Shaping a nanobody against an IrrE N-terminal-like domain

A histidine stands on a helix of our target, one turn along from a second histidine, with a short strand and several loops completing the site. The target is an IrrE N-terminal-like domain-containing protein from Weeksellaceae, and the binder is a 113-residue nanobody. All structures and outcomes here are computed, so real binding may differ.

Target: MKVNTIKIPIYHGELTMILCENWKEVNEKYSMEISDSSDGVVFTPEKEDGYSEYVVAFNRPPKGFVIAHECVHLVNHIFSDRGIRPDIFNDEPQAYLTGFFFQEIEKFLAN

Starting nanobody: DVQLQASGGGSVQAGGSLRLSCVASQNLSDFESVGWYRQVPGSQRERVALIEDGIKMYAGSVEGRFTISRDNAKNSIYLQMNNLKPEDSAVYYCRAKSRDAYWGQGTQVTVSS

The predicted pose of the binder on its target:
Amino acid sequence: MKVNTIKIPIYHGELTMILCENWKEVNEKYSMEISDSSDGVVFTPEKEDGYSEYVVAFNRPPKGFVIAHECVHLVNHIFSDRGIRPDIFNDEPQAYLTGFFFQEIEKFLAN
Amino acid sequence: DVQLQASGGGSVQAGGSLRLSCVASQNLSDFESVGWYRQVPGSQRERVALIEDGIKMYAGSVEGRFTISRDNAKNSIYLQMNNLKPEDSAVYYCRAKSRDAYWGQGTQVTVSS
């Protein structure tokens, strides 16, 4: 299982990126039940409030559309945890954060 | 406005079982996250179990003992609690979240040695 953790800019917290061969190890590590049909997942492990940890995991090297799908979930989790509501007329925060996560996930997968 | 009504709490001896229920006033499919939290006096609410984006997640302390489920036809969320321990004693709150988070009124669980 390949793992890397980065700090999330501006909003604080950490992003842990995981590439595994199957969901069994992730399910055991995080006390989860991930469907075998899932290509990628985003979740928030149990932790104390004040800092948020976010996990994005893939059970095989993902195509770009899978990465983009999970980035939307990551941004939604981050905004939801901070009471931030998406606004289609002021969407630059979502756009920049999505791009940041996409780049970091690609870097993770390339190494 | 979303209403959540929790029930099923009570007193039980260690090793016993309880099943908590939470009935929502609207369709459970409207929520991205539904689940159970618990709180002991003087502490923050802690996450016990939830269903989020189709994934079930559990606190490590309850894994293997508690099972979360939902019944969309009854707009209900359940927590089956087996092999209860005194440290499981708390007020249990159901929560449903979409844009906003909605909480039930809580149900007391007391586990005696």

Residues are numbered sequentially along each chain, not by an antibody scheme. Mutations are always in the nanobody, and each variant is compared with its parent, the best design so far.

The Glu52→Lys + Tyr58→Lys variant is predicted to be detrimental. In the parent's CDR2, Glu52 rests against target His77, while Tyr58 hydrogen-bonds to the target's Ser31 backbone and Glu33. With two lysines the model cannot place the nanobody reliably, leaving no new contacts to interpret.

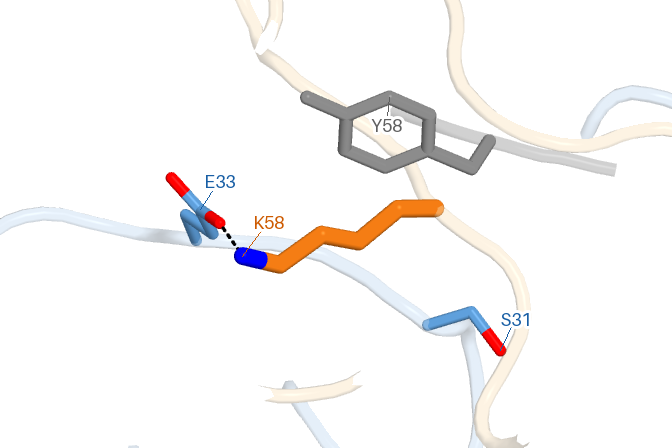
Tyr58→Lys beside target Ser31 and Glu33, with the old side chain gray, the new one orange and target residues blue. These views use one predicted model apiece and draw its polar contacts as dashes; a bond that most other predictions lack is treated as absent in the text.

Predicted affinity after Arg99→Val stands above the parent's. This CDR3 arginine lies against target Arg85, crowding two positive charges together. Valine touches both Arg85 and Gly83 without a charge, which probably relieves repulsion. The nanobody's Glu32 and Glu52 also gain hydrogen bonds, to target Ser80 and Thr44 respectively. Val99 is carried forward.

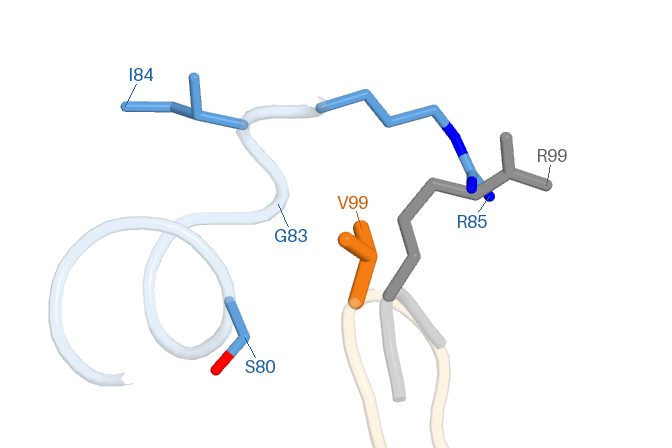
Arg99→Val near target Ser80, Gly83, Ile84 and Arg85, with the old binder laid onto the new pose.

The Glu52→His + Lys56→Tyr form performs far worse than the parent in the model. Glu52 had been hydrogen-bonding to target Thr44, and Lys56 pairing backbone to backbone with target Glu33. Two aromatic rings may fit poorly here, but no dependable pose emerges to show it.

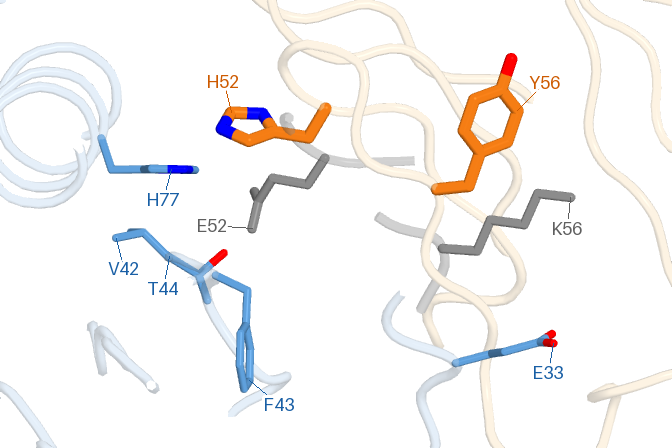
Glu52→His + Lys56→Tyr among target Glu33, Phe43, Thr44 and His77.

The computed affinity conferred by Lys56→Glu + Tyr58→His trails the parent's by a wide margin. Both original residues bond to the backbone of the target's Ser31–Glu33 loop. The new pose is uncertain, though a glutamate beside target Glu33 could plausibly be repelled.

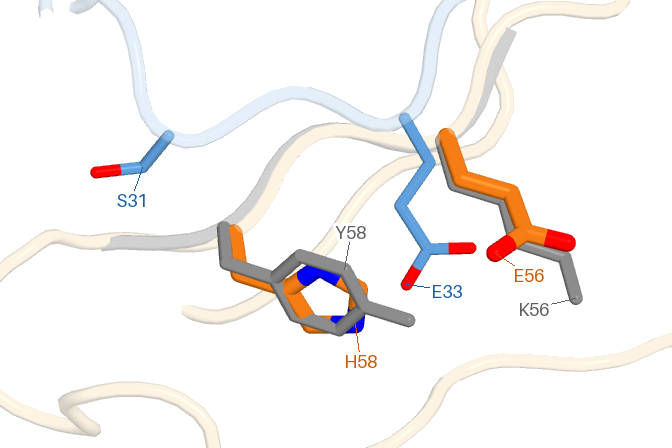
Lys56→Glu + Tyr58→His near target Ser31 and Glu33, with the variant laid onto the earlier pose.

Benchmarked against the parent, Ile55→Pro ranks about equally for predicted binding. Proline keeps this CDR2 position's contact with target Val41 and adds Met32. Nearby, Lys56 gains a salt bridge to target Glu33, while Glu32 loses its bond to target Ser80. Gains and losses may cancel, and Ile55 stays.

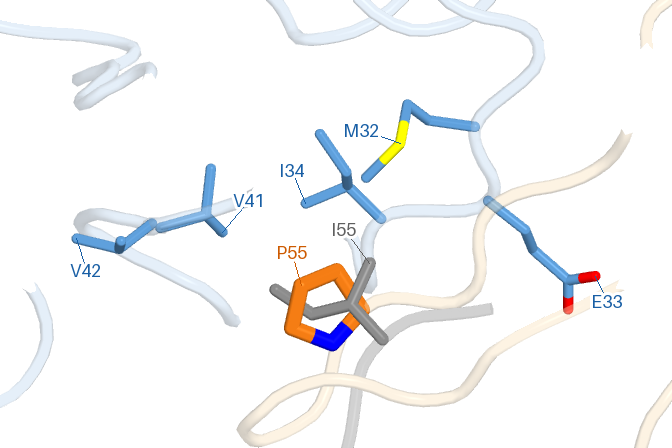
Ile55→Pro beside target Met32, Ile34 and Val41.

The binder carrying Glu32→Leu + Ser98→Asp shows a predicted gain in affinity. In CDR1, leucine gives up glutamate's hydrogen bond to target Ser80 but still lies on Asn76 and His77, perhaps covering the helix without the cost of burying a charge. Asp98 keeps serine's backbone bond to Ser80, while Lys97 loses a salt bridge to target Asp81. Both mutations join the parent, their contributions unresolved.

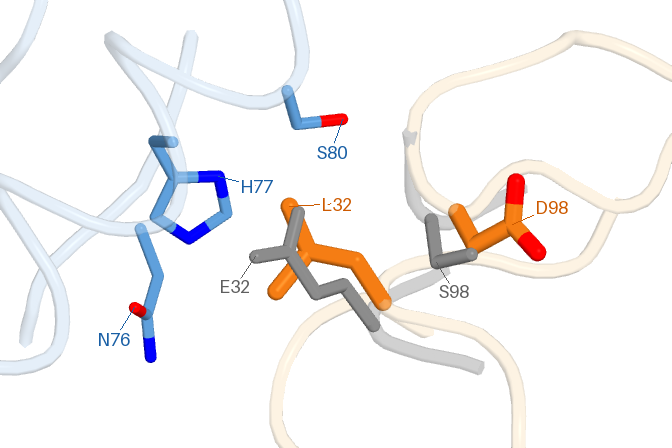
Glu32→Leu + Ser98→Asp against target Asn76, His77 and Ser80.

Leu32→Arg + Asp53→Gly is modelled as strongly detrimental. Arginine keeps leucine's helix contacts and adds a hydrogen bond to target His77. Glycine, however, surrenders Asp53's contact with target His73 and its own bond to His77. The missing side chain, the new charge or both could be responsible.

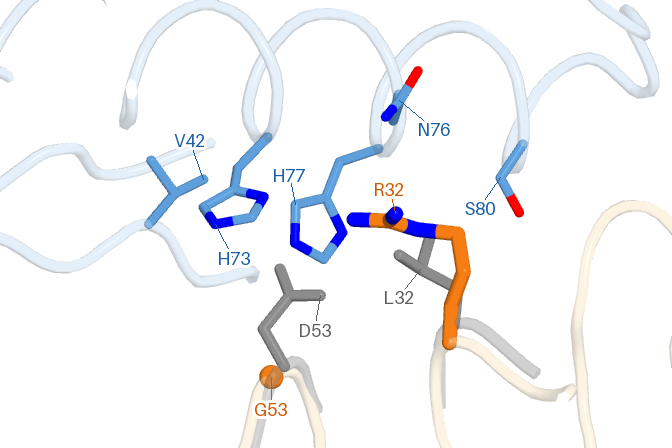
Leu32→Arg + Asp53→Gly near target His73, Asn76, His77 and Ser80.

Expected affinity after Tyr58→Phe + Asp98→Phe falls below the parent's. Both positions retain their backbone bonds, to target Ser31 and Ser80 respectively. Phe58 lacks tyrosine's hydroxyl and loses the hydrogen bond to target Glu33, while the ring at 98 finds no new partner. Either change might account for the drop.

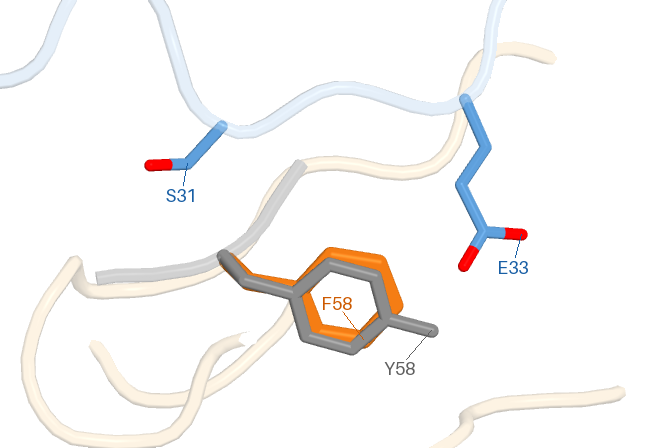
Tyr58→Phe beside target Ser31 and Glu33.

The Glu52→Asn + Val99→Asp form is predicted to perform far worse than the parent. Asparagine may be too short to bridge target Thr44 and His77 as Glu52 does. Aspartate looks like a natural partner for target Arg85, which Val99 touches, but the model settles on no trustworthy arrangement.

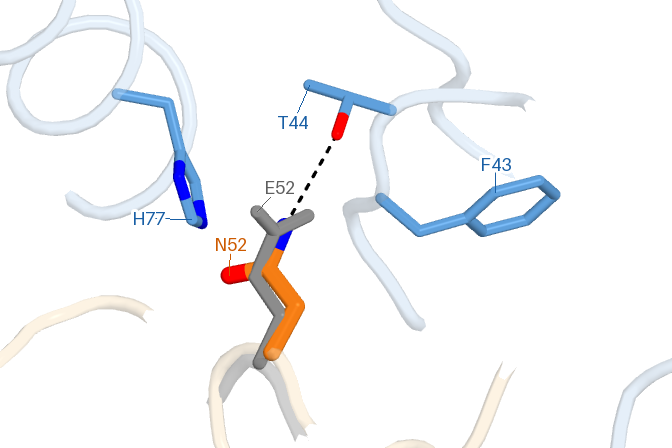
Glu52→Asn near target Phe43, Thr44 and His77.

The affinity computed for Lys56→Arg + Ala59→Val lags well behind the parent's. Arginine preserves lysine's backbone bond to target Glu33 and adds a salt bridge. Ala59 only grazes target Ser31, and valine makes no consistent contact. These small changes do not explain so large a loss.

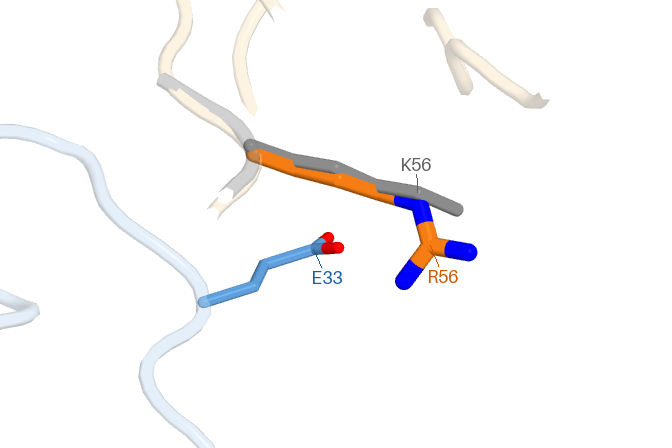
Lys56→Arg beside target Glu33.

Leu32→Trp + Val99→Thr ranks far below the parent for predicted binding. Tryptophan keeps target His77 but trades Asn76 for contact and a hydrogen bond with Ser80. Threonine retains valine's contacts and hydrogen-bonds to target Arg85. Glu52 no longer nestles against target Thr44, so the bulky ring may disturb the fit despite the added bonds.

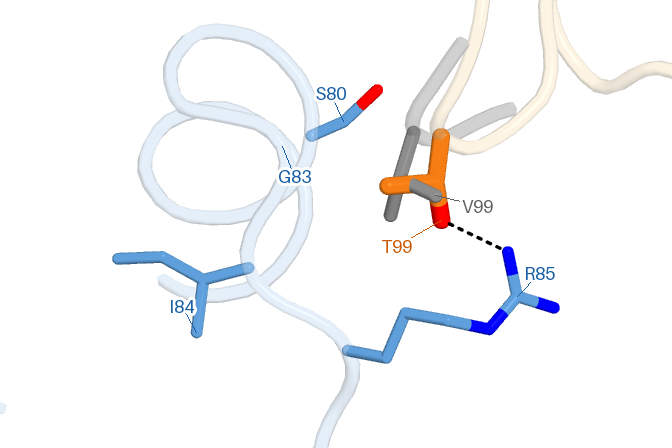
Val99→Thr near target Ser80, Gly83, Ile84 and Arg85.

With Glu52→Met + Tyr58→Gln, the binder shows a large predicted loss of affinity. Methionine touches target Phe43 and His77 but loses glutamate's hydrogen bonds to Thr44, a likely cost. Gln58 still bonds to target Ser31 and Glu33, although the nanobody's framework Glu63 lets go of Ser31.

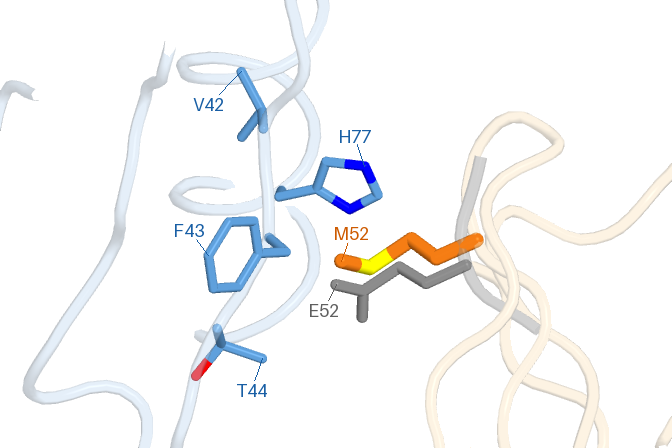
Glu52→Met among target Val42, Phe43, Thr44 and His77.

The Glu52→Gln + Asp53→His variant is predicted to be beneficial. Glutamine has glutamate's reach and keeps the hydrogen bonds to target Thr44, including its backbone. His53 preserves aspartate's contact with target His73 and bond to His77, and now also lies against His77. Shedding two charges while keeping the bonds may help, and both mutations are carried forward.

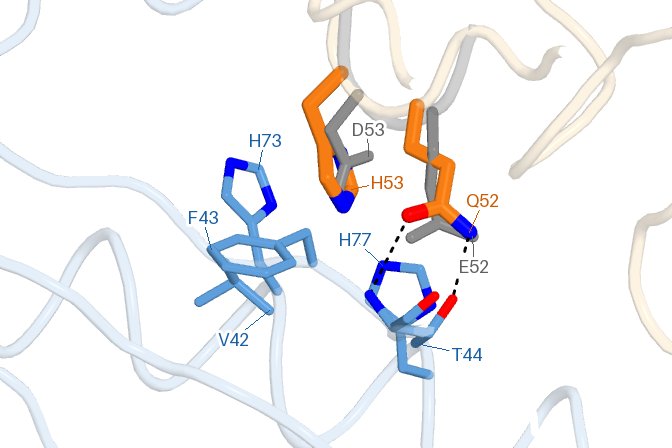
Glu52→Gln + Asp53→His beside target Thr44, His73 and His77.

Modelled affinity after Leu32→Gln + Lys56→Pro stands far below the parent's, with no reliable pose. Glutamine puts a polar group where leucine covers target Asn76 and His77. Proline has no backbone NH and restricts the chain, which could upset the pairing with target Glu33.

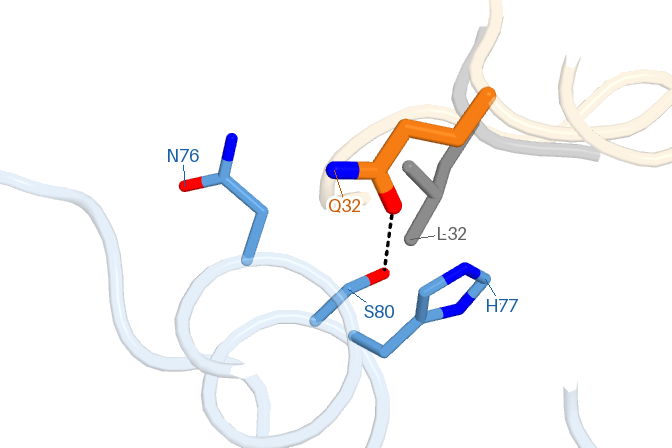
Leu32→Gln near target Asn76, His77 and Ser80.

The Leu32→Arg + Tyr58→Phe form fares much worse than the parent in the prediction. Arginine adds hydrogen bonds to target His77 and the His73 backbone, but His53 loses its contact with His73 and its bond to His77, suggesting competition for the same spot. Phe58 again forfeits the bond to target Glu33.

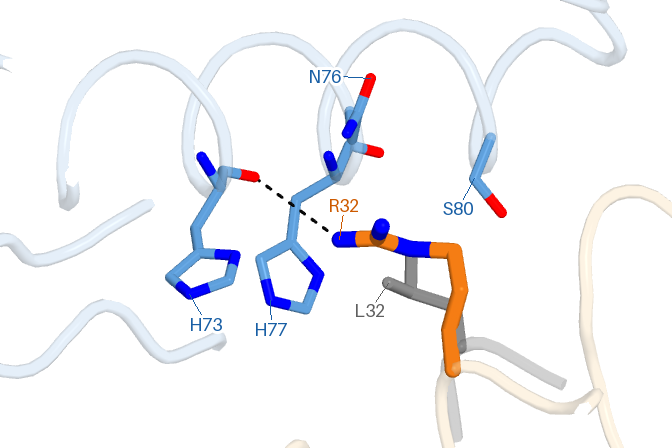
Leu32→Arg against target His73, Asn76, His77 and Ser80.

The predicted affinity from Val99→Arg + Tyr102→Arg falls far short of the parent's. Arg99 adds contact with target Ile84 but restores the positive charge beside Arg85, and Asp100 loses its salt bridge to that arginine. Tyr102 had only brushed Arg85, and its replacement holds no contact. Repulsion is a plausible cause.

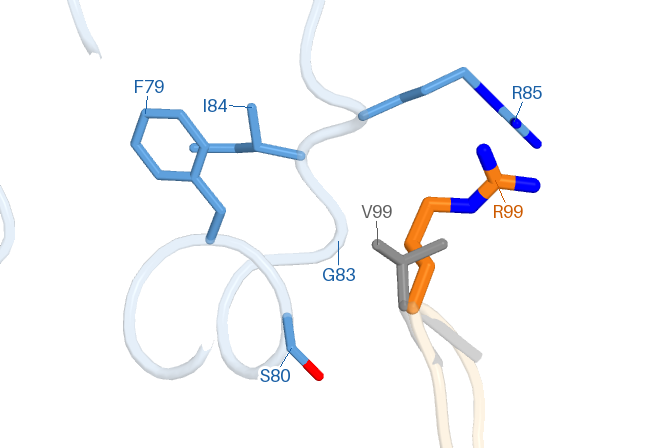
Val99→Arg near target Ser80, Gly83, Ile84 and Arg85.

Ile55→Ala + Met57→Leu ranks above the parent for predicted binding. Alanine only skims target Ile34 and Val41, where isoleucine sat snugly, and leucine keeps target Met32 while giving up Phe43 and Thr44. Lys56 gains a salt bridge to target Glu33, and Tyr58 shifts its packing from Glu33 to Ser31. Smaller side chains may let CDR2 settle better along this loop, and both are kept.

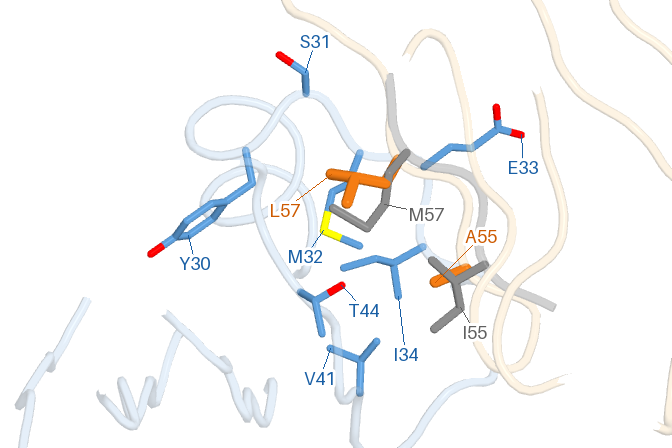
Ile55→Ala + Met57→Leu among target Met32, Glu33, Ile34, Val41 and Thr44.

That variant is the best overall, with a confidently modelled interface and far better predicted binding than the start. It carries Glu32→Leu + Glu52→Gln + Asp53→His + Ile55→Ala + Met57→Leu + Ser98→Asp + Arg99→Val.

Final nanobody: DVQLQASGGGSVQAGGSLRLSCVASQNLSDFLSVGWYRQVPGSQRERVALIQHGAKLYAGSVEGRFTISRDNAKNSIYLQMNNLKPEDSAVYYCRAKDVDAYWGQGTQVTVSS

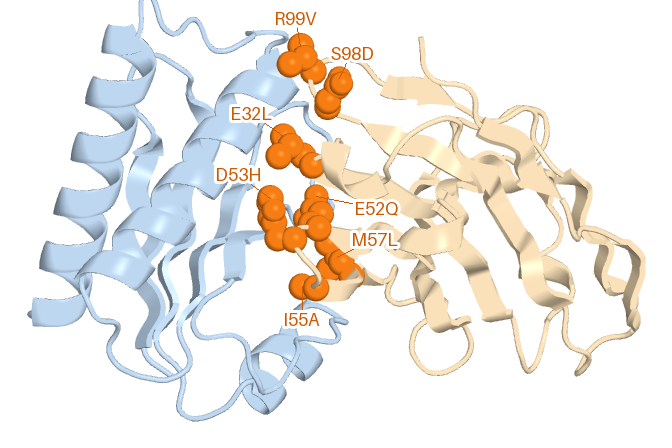
The final complex, with the target pale blue, the binder pale orange and side chains that differ from the start as orange spheres.

Around target His77, the predictions favor a leucine at nanobody position 32, a histidine at 53 that also reaches target His73, and a polar side chain of glutamine's length at 52 to bond with target Thr44. Along the target's Ser31–Glu33 loop they favor Lys56 and Tyr58 pairing backbone to backbone, with lysine also supplying a salt bridge and leucine at 57 resting on target Met32. Position 55 appears not to need bulk. At target Arg85 they favor a small nonpolar valine at 99, next to the salt-bridging Asp100, while the backbone at 98 holds target Ser80.

The clearest thing to avoid is a positive charge facing target Arg85. The predictions also disfavor variants with arginine or tryptophan at 32, no side chain at 53, lost hydrogen bonding at 52, or replacements for Lys56 or Tyr58. Those changes all came in pairs, so the case against any single one is tentative.